A phenylalanine, flanked by a proline and a tyrosine and followed closely by an arginine, marked one strand of the target, a DUF2147 domain-containing protein. Its ring offered a nonpolar surface right beside charged chemistry.

The target sequence was: MHKRSWIALALAAATSAAMAQATPQGLWRTIDDETGKEKSLVRIVDNAGVFGGRIEKLLDPSKQDAKCDKCSDARKGQPVLGMTIIENVRKNADEPYWDGGTILDPNNGKSYRVRLTPKDGGKTLEVRGFIGPFYRNQTWQRVE

The binder was a nanobody, numbered sequentially along its chain, and it began as: EVQLVESGGGLVQAGGSLRLSCVASGIKIEYFLLAWYRQPPGNERDWVATILEDQILYADSVKGRFTVSRDNAKNTLYLQMNSLEPEDTATYYCWDEFRDIWGQGTLVTVSS

The two are predicted to dock like this:
Amino acid sequence: MHKRSWIALALAAATSAAMAQATPQGLWRTIDDETGKEKSLVRIVDNAGVFGGRIEKLLDPSKQDAKCDKCSDARKGQPVLGMTIIENVRKNADEPYWDGGTILDPNNGKSYRVRLTPKDGGKTLEVRGFIGPFYRNQTWQRVE
Amino acid sequence: EVQLVESGGGLVQAGGSLRLSCVASGIKIEYFLLAWYRQPPGNERDWVATILEDQILYADSVKGRFTVSRDNAKNTLYLQMNSLEPEDTATYYCWDEFRDIWGQGTLVTVSS
């Protein structure tokens, strides 16, 4: 097996350039806009070019039992922990961001069009929610 | 519980100015999408202006004459109305879009 291992090492060196471009895929720490405190860990996954995200962990000890009481779809009354909140996001054909999908705010049960832009070499994620002609930005920090 | 209470309406002559206030309770005004609407007598409510954080948009009919501002310490949204005309006569409402909560309204009458 030693001879085959050396061939594999040569191939591994060739892939470093292909991984330079960051995507929204990963585990992200989010911040509560009103308190400035850590709110959750959101896992974003790339499923054949379609990005989705779910709340993997709630970081506020007082909100572990939170539910989406104001949601209007199948998520109504469901636990916020484990909830899918990002759906149908794809790489924009012409721009350095991912869009075309939505993000849910479990506190008010509303979904907003979303743009995801990796920043700082992929260490942060700008999450822009659109409300008509307005938008609100959040910066999430990569954990994985 | 969220409440919005408008005040500052009254009778004013054309060309005059008036400042409306919308006092919020139960929310911190700086974090929410708030709007001014107006309802002319016998007509539907018309959008006037909206503020989210530092982003402000105005209806074309009021651009350059009306200014939205807020005082976060007083939890108050303002609408400064200058160069008033009779067509500005309406009941003016403050609205929290995130919660779909309206104030009671304040009547502005602009006489010719």
């Amino acid at each position: 097996m030693h001879k085959r291992s050396w061939i594999a090492l040569a191939l591994a060196a060739a892939t470093s350039a292909a991984m330079a471009q960051a995507t929204p895929q990963g585990l992200w720490r989010t911040i509560d806009d009103e308190t400035g405190k850590e709110k959750s860990l959101v896992r974003i996954v790339d499923n054949a070019g379609v990005f989705g995200g779910r709340i993997e962990k709630l970081l506020d000890p007082s909100k572990q039992d939170a539910k989406c009481d104001k949601c209007s779809d199948a998520r109504k009354g469901q636990p916020v922990l484990g909830m899918t909140i990002i759906e149908n996001v794809r790489k924009n054909a012409d721009e350095p961001y991912w869009d075309g999908g939505t993000i849910l705010d479990p506190n008010n049960g509303k979904s907003y069009r979303v743009r995801l832009t990796p920043k700082d070499g992929g260490k942060t994620l700008e999450v822009r929610g659109f409300i008509g002609p307005f938008y609100r930005n959040q910066t999430w920090q990569r954990v994985e | 519980e969220v409440q919005l209470v408008e005040s500052g309406g009254g009778l004013v002559q054309a060309g005059g100015s008036l400042r409306l206030s919308c006092v919020a309770s139960g929310i911190k005004i700086e974090y929410f999408l708030l709007a001014w609407y107006r309802q002319p007598p016998g007509n539907e409510r018309d959008w006037v202006a909206t503020i989210l954080e530092d982003q402000i948009l105005y209806a074309d009919s009021v651009k350059g004459r009306f200014t939205v501002s807020r005082d976060n310490a007083k939890n108050t949204l303002y609408l400064q109305m200058n160069s008033l005309e009779p067509e500005d006569t309406a009941t003016y409402y403050c609205w929290d879009e995130f919660r779909d909560i309206w104030g009671q309204g304040t009547l502005v009458t602009v006489s010719s």

All structures and binding outcomes here were predicted by computer, and none was measured. Each mutant was made from the best design so far, called the reference, and compared with it. The first reference was the starting nanobody, which had no reliable modelled position on the target.

As a variant of the reference, p.Thr50Asn was predicted to be a weaker binder. The edit replaced a small, branched CDR2 side chain with a more polar amide. Neither version settled convincingly on the target, so no contact could explain the difference, and Thr50 stayed.

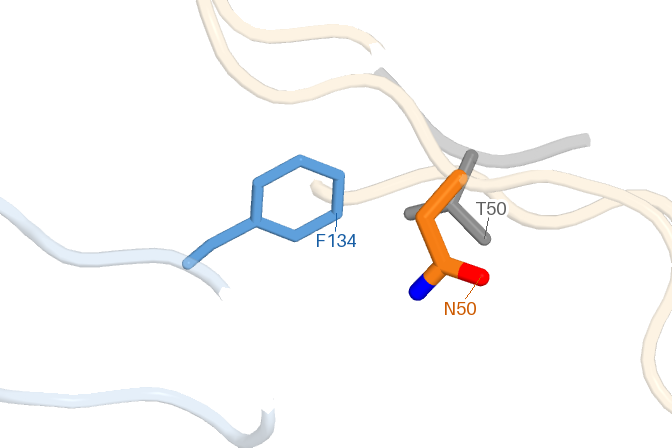
The p.Thr50Asn edit near target Phe134, with the old side chain in gray, the new one in orange and target residues in blue. The close-ups each come from a single predicted structure, whose polar contacts are dashed; some don't hold up in repeat predictions, and the text doesn't count them.

Next to the reference, the p.Ile56Leu mutant bound worse in the prediction. This CDR2 edit kept the size and greasiness of the side chain and only moved its branch point. The binder's placement remained uncertain, leaving the cause unknown, and Ile56 was kept.

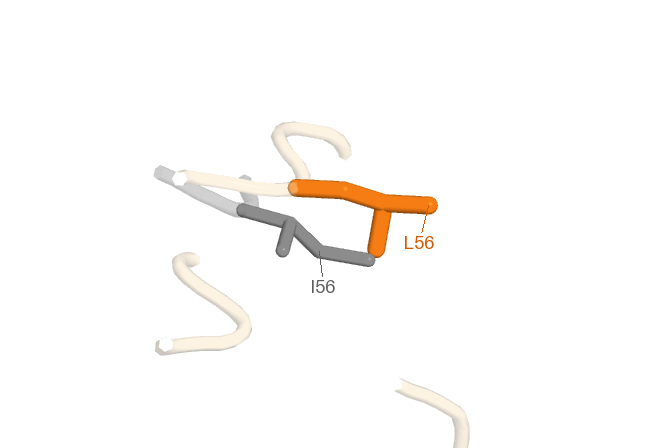
The p.Ile56Leu edit, with no target residue close enough to be drawn.

In this binder, p.Leu33Met boosted predicted binding greatly. With leucine at this CDR1 position there had been no dependable pose; with methionine one emerged, and the new side chain lay against target Ile131 and Phe134. Methionine is unbranched and flexible, which probably let it fit a nonpolar patch that the forked leucine could not. This mutant became the reference.

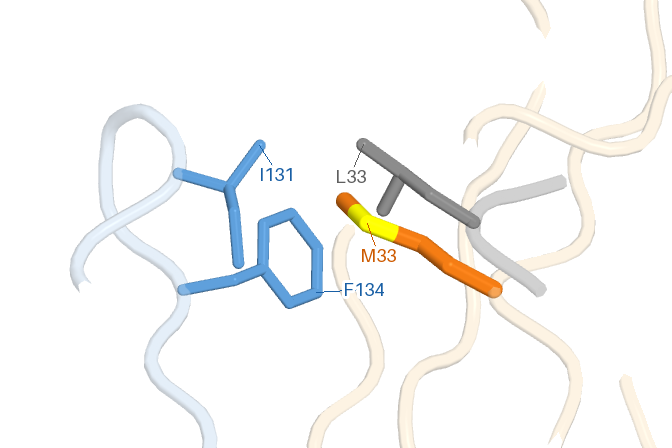
The p.Leu33Met edit beside target Ile131 and Phe134.

When p.Ile56Pro was put into the binder, predicted affinity fell sharply. Ile56 had only grazed target Phe134, yet the mutant had no trustworthy pose at all. Proline restricts the backbone and lacks an amide hydrogen, so it may have distorted CDR2. The edit was dropped.

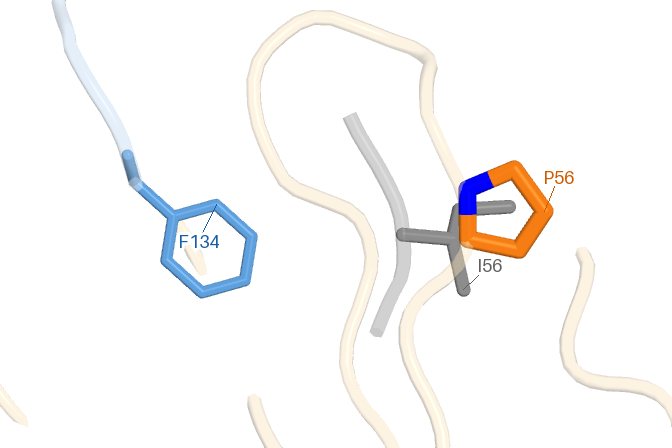
The p.Ile56Pro edit near target Phe134.

With p.Phe98Met, computed affinity was diminished versus the reference. In CDR3, Phe98 had made a backbone hydrogen bond to target Asn108 and rested against target Arg136. Methionine kept the hydrogen bond but lost the arginine contact, and the neighbouring salt bridge from binder Glu97 to target Lys110 also disappeared. A flat ring seemed to support this region better than a flexible chain, and Phe98 remained.

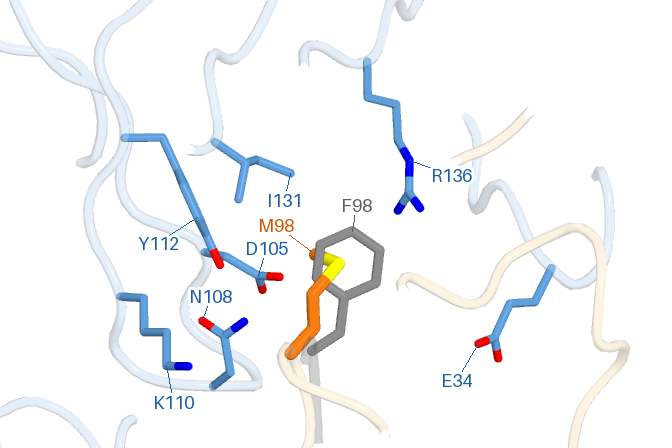
The p.Phe98Met edit among target residues including Asn108, Lys110 and Arg136.

The p.Leu52Met mutant was predicted to be a much weaker binder than the reference. Leu52, in CDR2, had nestled against target Phe134 and Arg136, whereas methionine left the binder without a credible placement. The very swap that helped at position 33 was rejected here, suggesting that this spot depended on leucine's compact, branched shape.

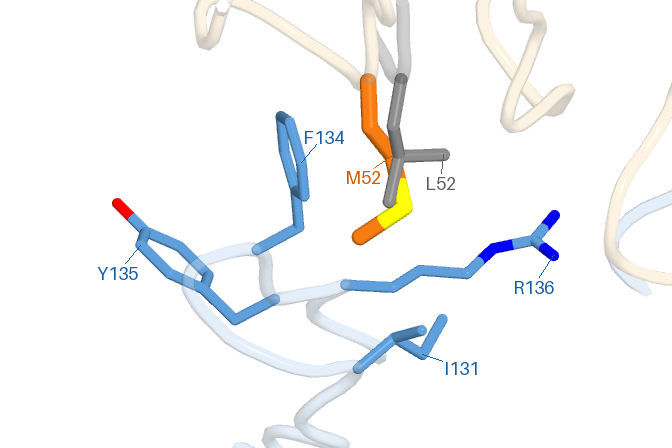
The p.Leu52Met edit near target Ile131, Phe134, Tyr135 and Arg136.

Compared with the reference, the p.Leu52Arg mutant was modelled to bind far worse. Again the leucine's packing on target Phe134 and Arg136 gave way to an uncertain pose. A positive charge beside the target's arginine could have been repulsive, but neutral methionine had fared badly too, so poor fit of a longer chain was the simpler inference. Leu52 stayed.

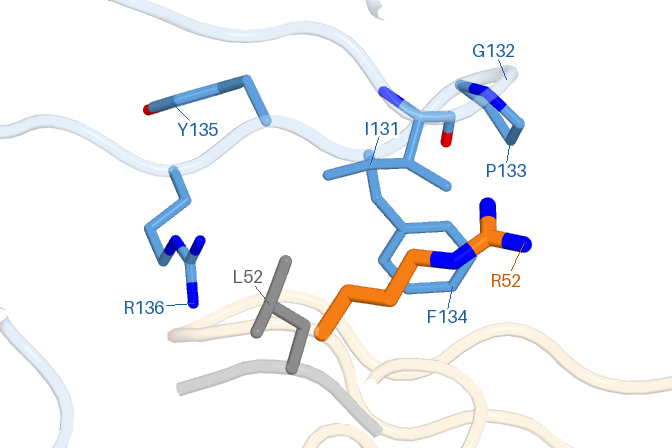
The p.Leu52Arg edit alongside the target stretch from Ile131 to Arg136.

The p.Glu97Ile edit reduced predicted binding. Glu97, in CDR3, had held target Lys110 through both a salt bridge and a backbone hydrogen bond, while isoleucine made no lasting contact with the target. Removing the charge ruled out the salt bridge and may have let the backbone drift as well. The glutamate was retained.

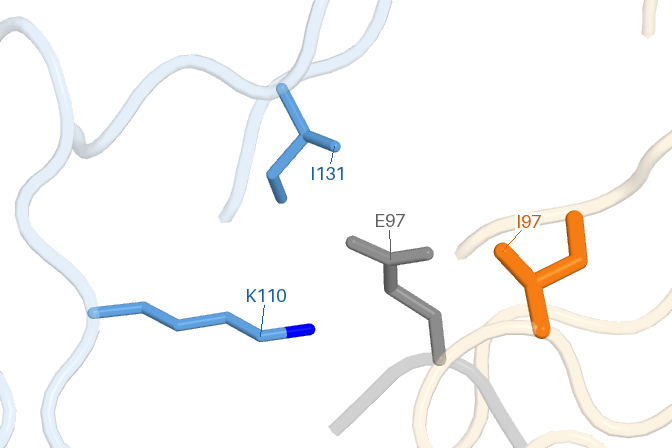
The p.Glu97Ile edit near target Lys110 and Ile131.

When p.Phe98Val was introduced, computed affinity for the target fell steeply. Phenylalanine had provided the backbone bond to target Asn108 and the packing on target Arg136; with valine, the whole pose became unreliable. Together with the milder loss for methionine, this suggested that the position needed bulk and reach, best supplied by the ring. The reference was unchanged.

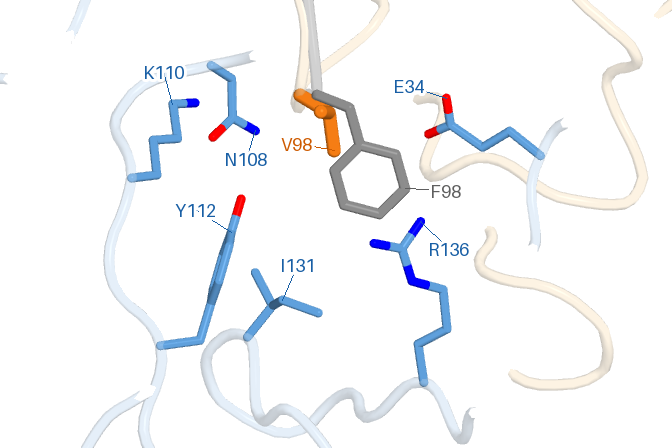
The p.Phe98Val edit among target residues including Asn108, Tyr112 and Arg136.

For p.Asp100Ile, predicted affinity was lower than that of the reference. Asp100, in CDR3, had no consistent target contact at this stage. Isoleucine did pack against target Asn108 and Lys110, but binder Glu97 lost its backbone hydrogen bond to that lysine. The added nonpolar contact apparently did not repay the disturbance to a polar patch, so Asp100 was kept.

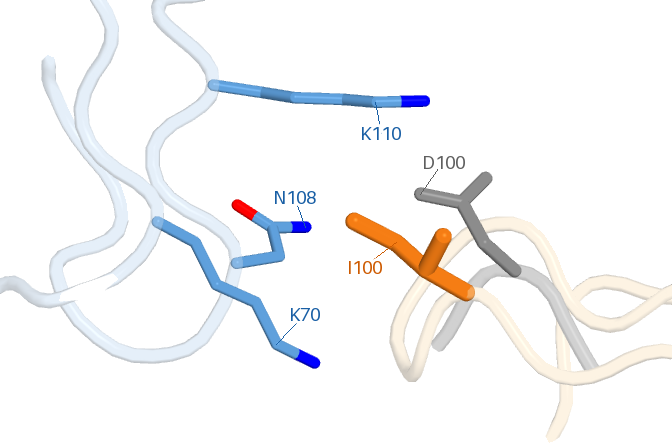
The p.Asp100Ile edit near target Lys70, Asn108 and Lys110.

As a variant of the reference, p.Phe32Ala was a stronger predicted binder. Neither side chain at this CDR1 position touched the target steadily. Nearby, however, binder Lys28 gained packing and a backbone hydrogen bond with target Glu34. Removing the bulky ring may have allowed CDR1 to settle closer to that target loop. The mutant, now carrying Ala32 and Met33, became the reference.

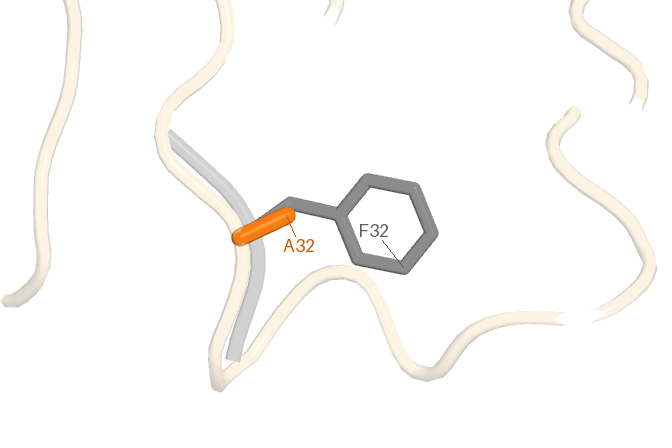
The p.Phe32Ala edit, with no target residue near enough to be shown.

Next to this reference, the p.Glu30Lys mutant was predicted to bind about equally well. The edit reversed a charge in CDR1, but neither residue engaged the target persistently, which likely explained the indifference. With nothing gained, Glu30 stayed.

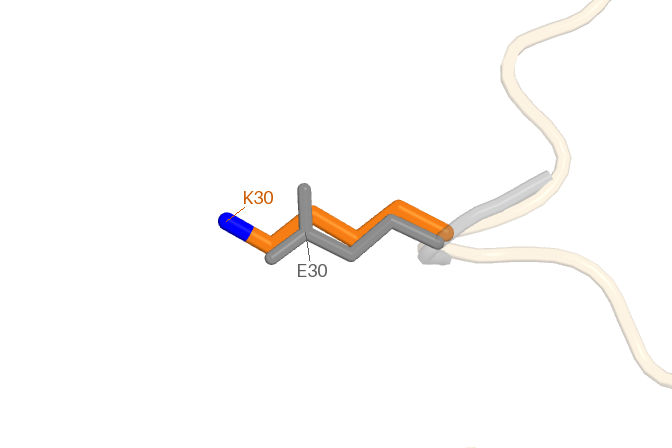
The p.Glu30Lys edit, with no target residue in drawing range.

In this binder, p.Glu53Asp boosted computed binding. Glu53, in CDR2, had merely brushed target Arg136, whereas aspartate formed a salt bridge with it. Binder Leu52 also regained its packing on that arginine, which had lapsed in the current reference. Since the charge was unchanged, the shorter side chain presumably placed its carboxylate better. The edit was carried into a new reference.

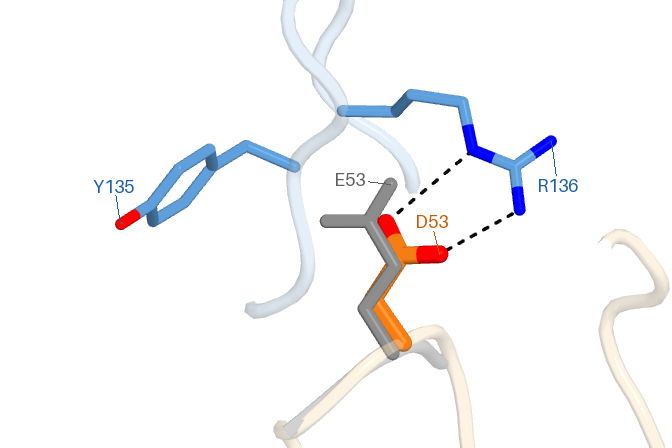
The p.Glu53Asp edit beside target Tyr135 and Arg136.

When p.Ile56Pro was put into this updated binder, predicted affinity dropped heavily. As before, a faint touch on target Phe134 gave way to a binder that could not be placed reliably. Gains elsewhere did not rescue the proline, consistent with a backbone problem in CDR2, and Ile56 remained.

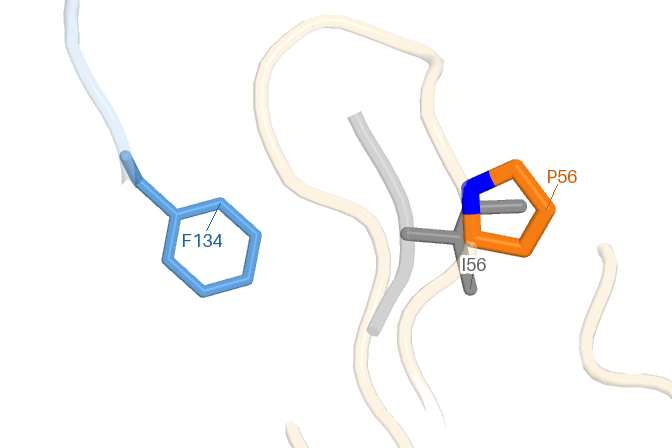
The p.Ile56Pro edit in the updated binder, near target Phe134.

With p.Leu57Gly, modelled affinity was roughly retained. Leu57, in CDR2, had leaned on target Pro133 and Phe134, while glycine made only marginal contact with Phe134. The contacts did not explain why this loss cost so little, though it suggested that the packing was dispensable. The reference stood.

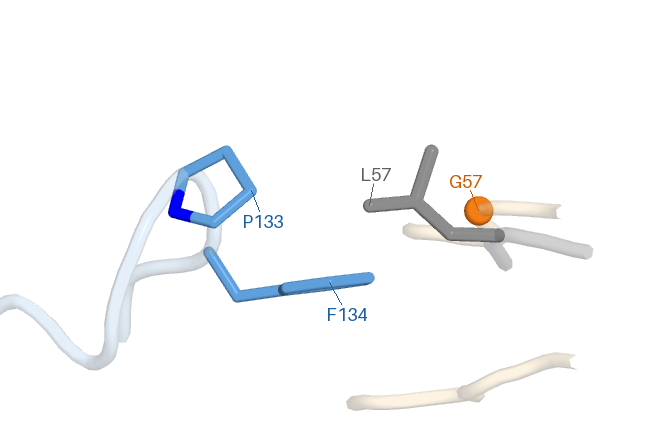
The p.Leu57Gly edit next to target Pro133 and Phe134.

The best design overall was p.Phe32Ala/p.Leu33Met/p.Glu53Asp, predicted to bind far better than the start, with moderate confidence in its interface.

Its sequence was: EVQLVESGGGLVQAGGSLRLSCVASGIKIEYAMLAWYRQPPGNERDWVATILDDQILYADSVKGRFTVSRDNAKNTLYLQMNSLEPEDTATYYCWDEFRDIWGQGTLVTVSS

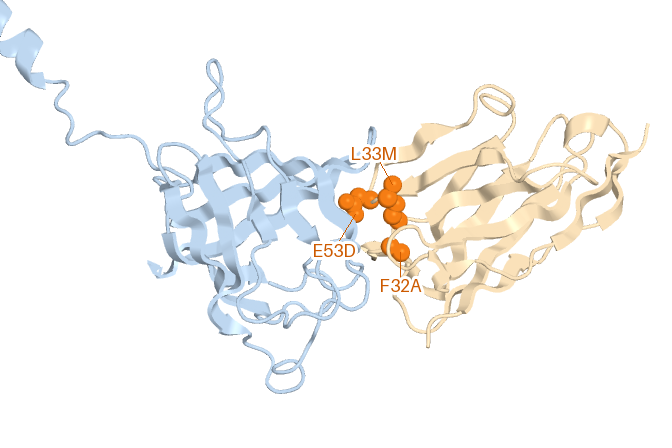
The whole final complex, with the target in pale blue, the binder in pale orange and side chains that differ from the start as orange spheres.

The predictions favored a well-fitted nonpolar cradle around target Phe134. Binder Met33, which also reached target Ile131, and Leu52 were its most shape-sensitive members, needing a flexible chain and a branched one respectively. Binder Thr50, Gln55 and the more dispensable Leu57 also lay against the ring, and Gln55 hydrogen-bonded to the backbone of target Tyr135.

Around that core, the predictions favored acids facing the target's positive charges: a short Asp53 for target Arg136, and Glu97 for target Lys110, joined in the final model by a salt bridge from Asp100. Binder Tyr31 packed on target Asp33 and Glu34 and made a backbone hydrogen bond to target Arg136. The ring was preferred at binder position 98, although the final model showed only its backbone bond to target Asn108, and a small residue was preferred at position 32. The changes to avoid, as modelled, were proline or leucine at binder position 56, asparagine at 50, longer chains at 52, smaller ones at 98, and nonpolar replacements for the CDR3 acids.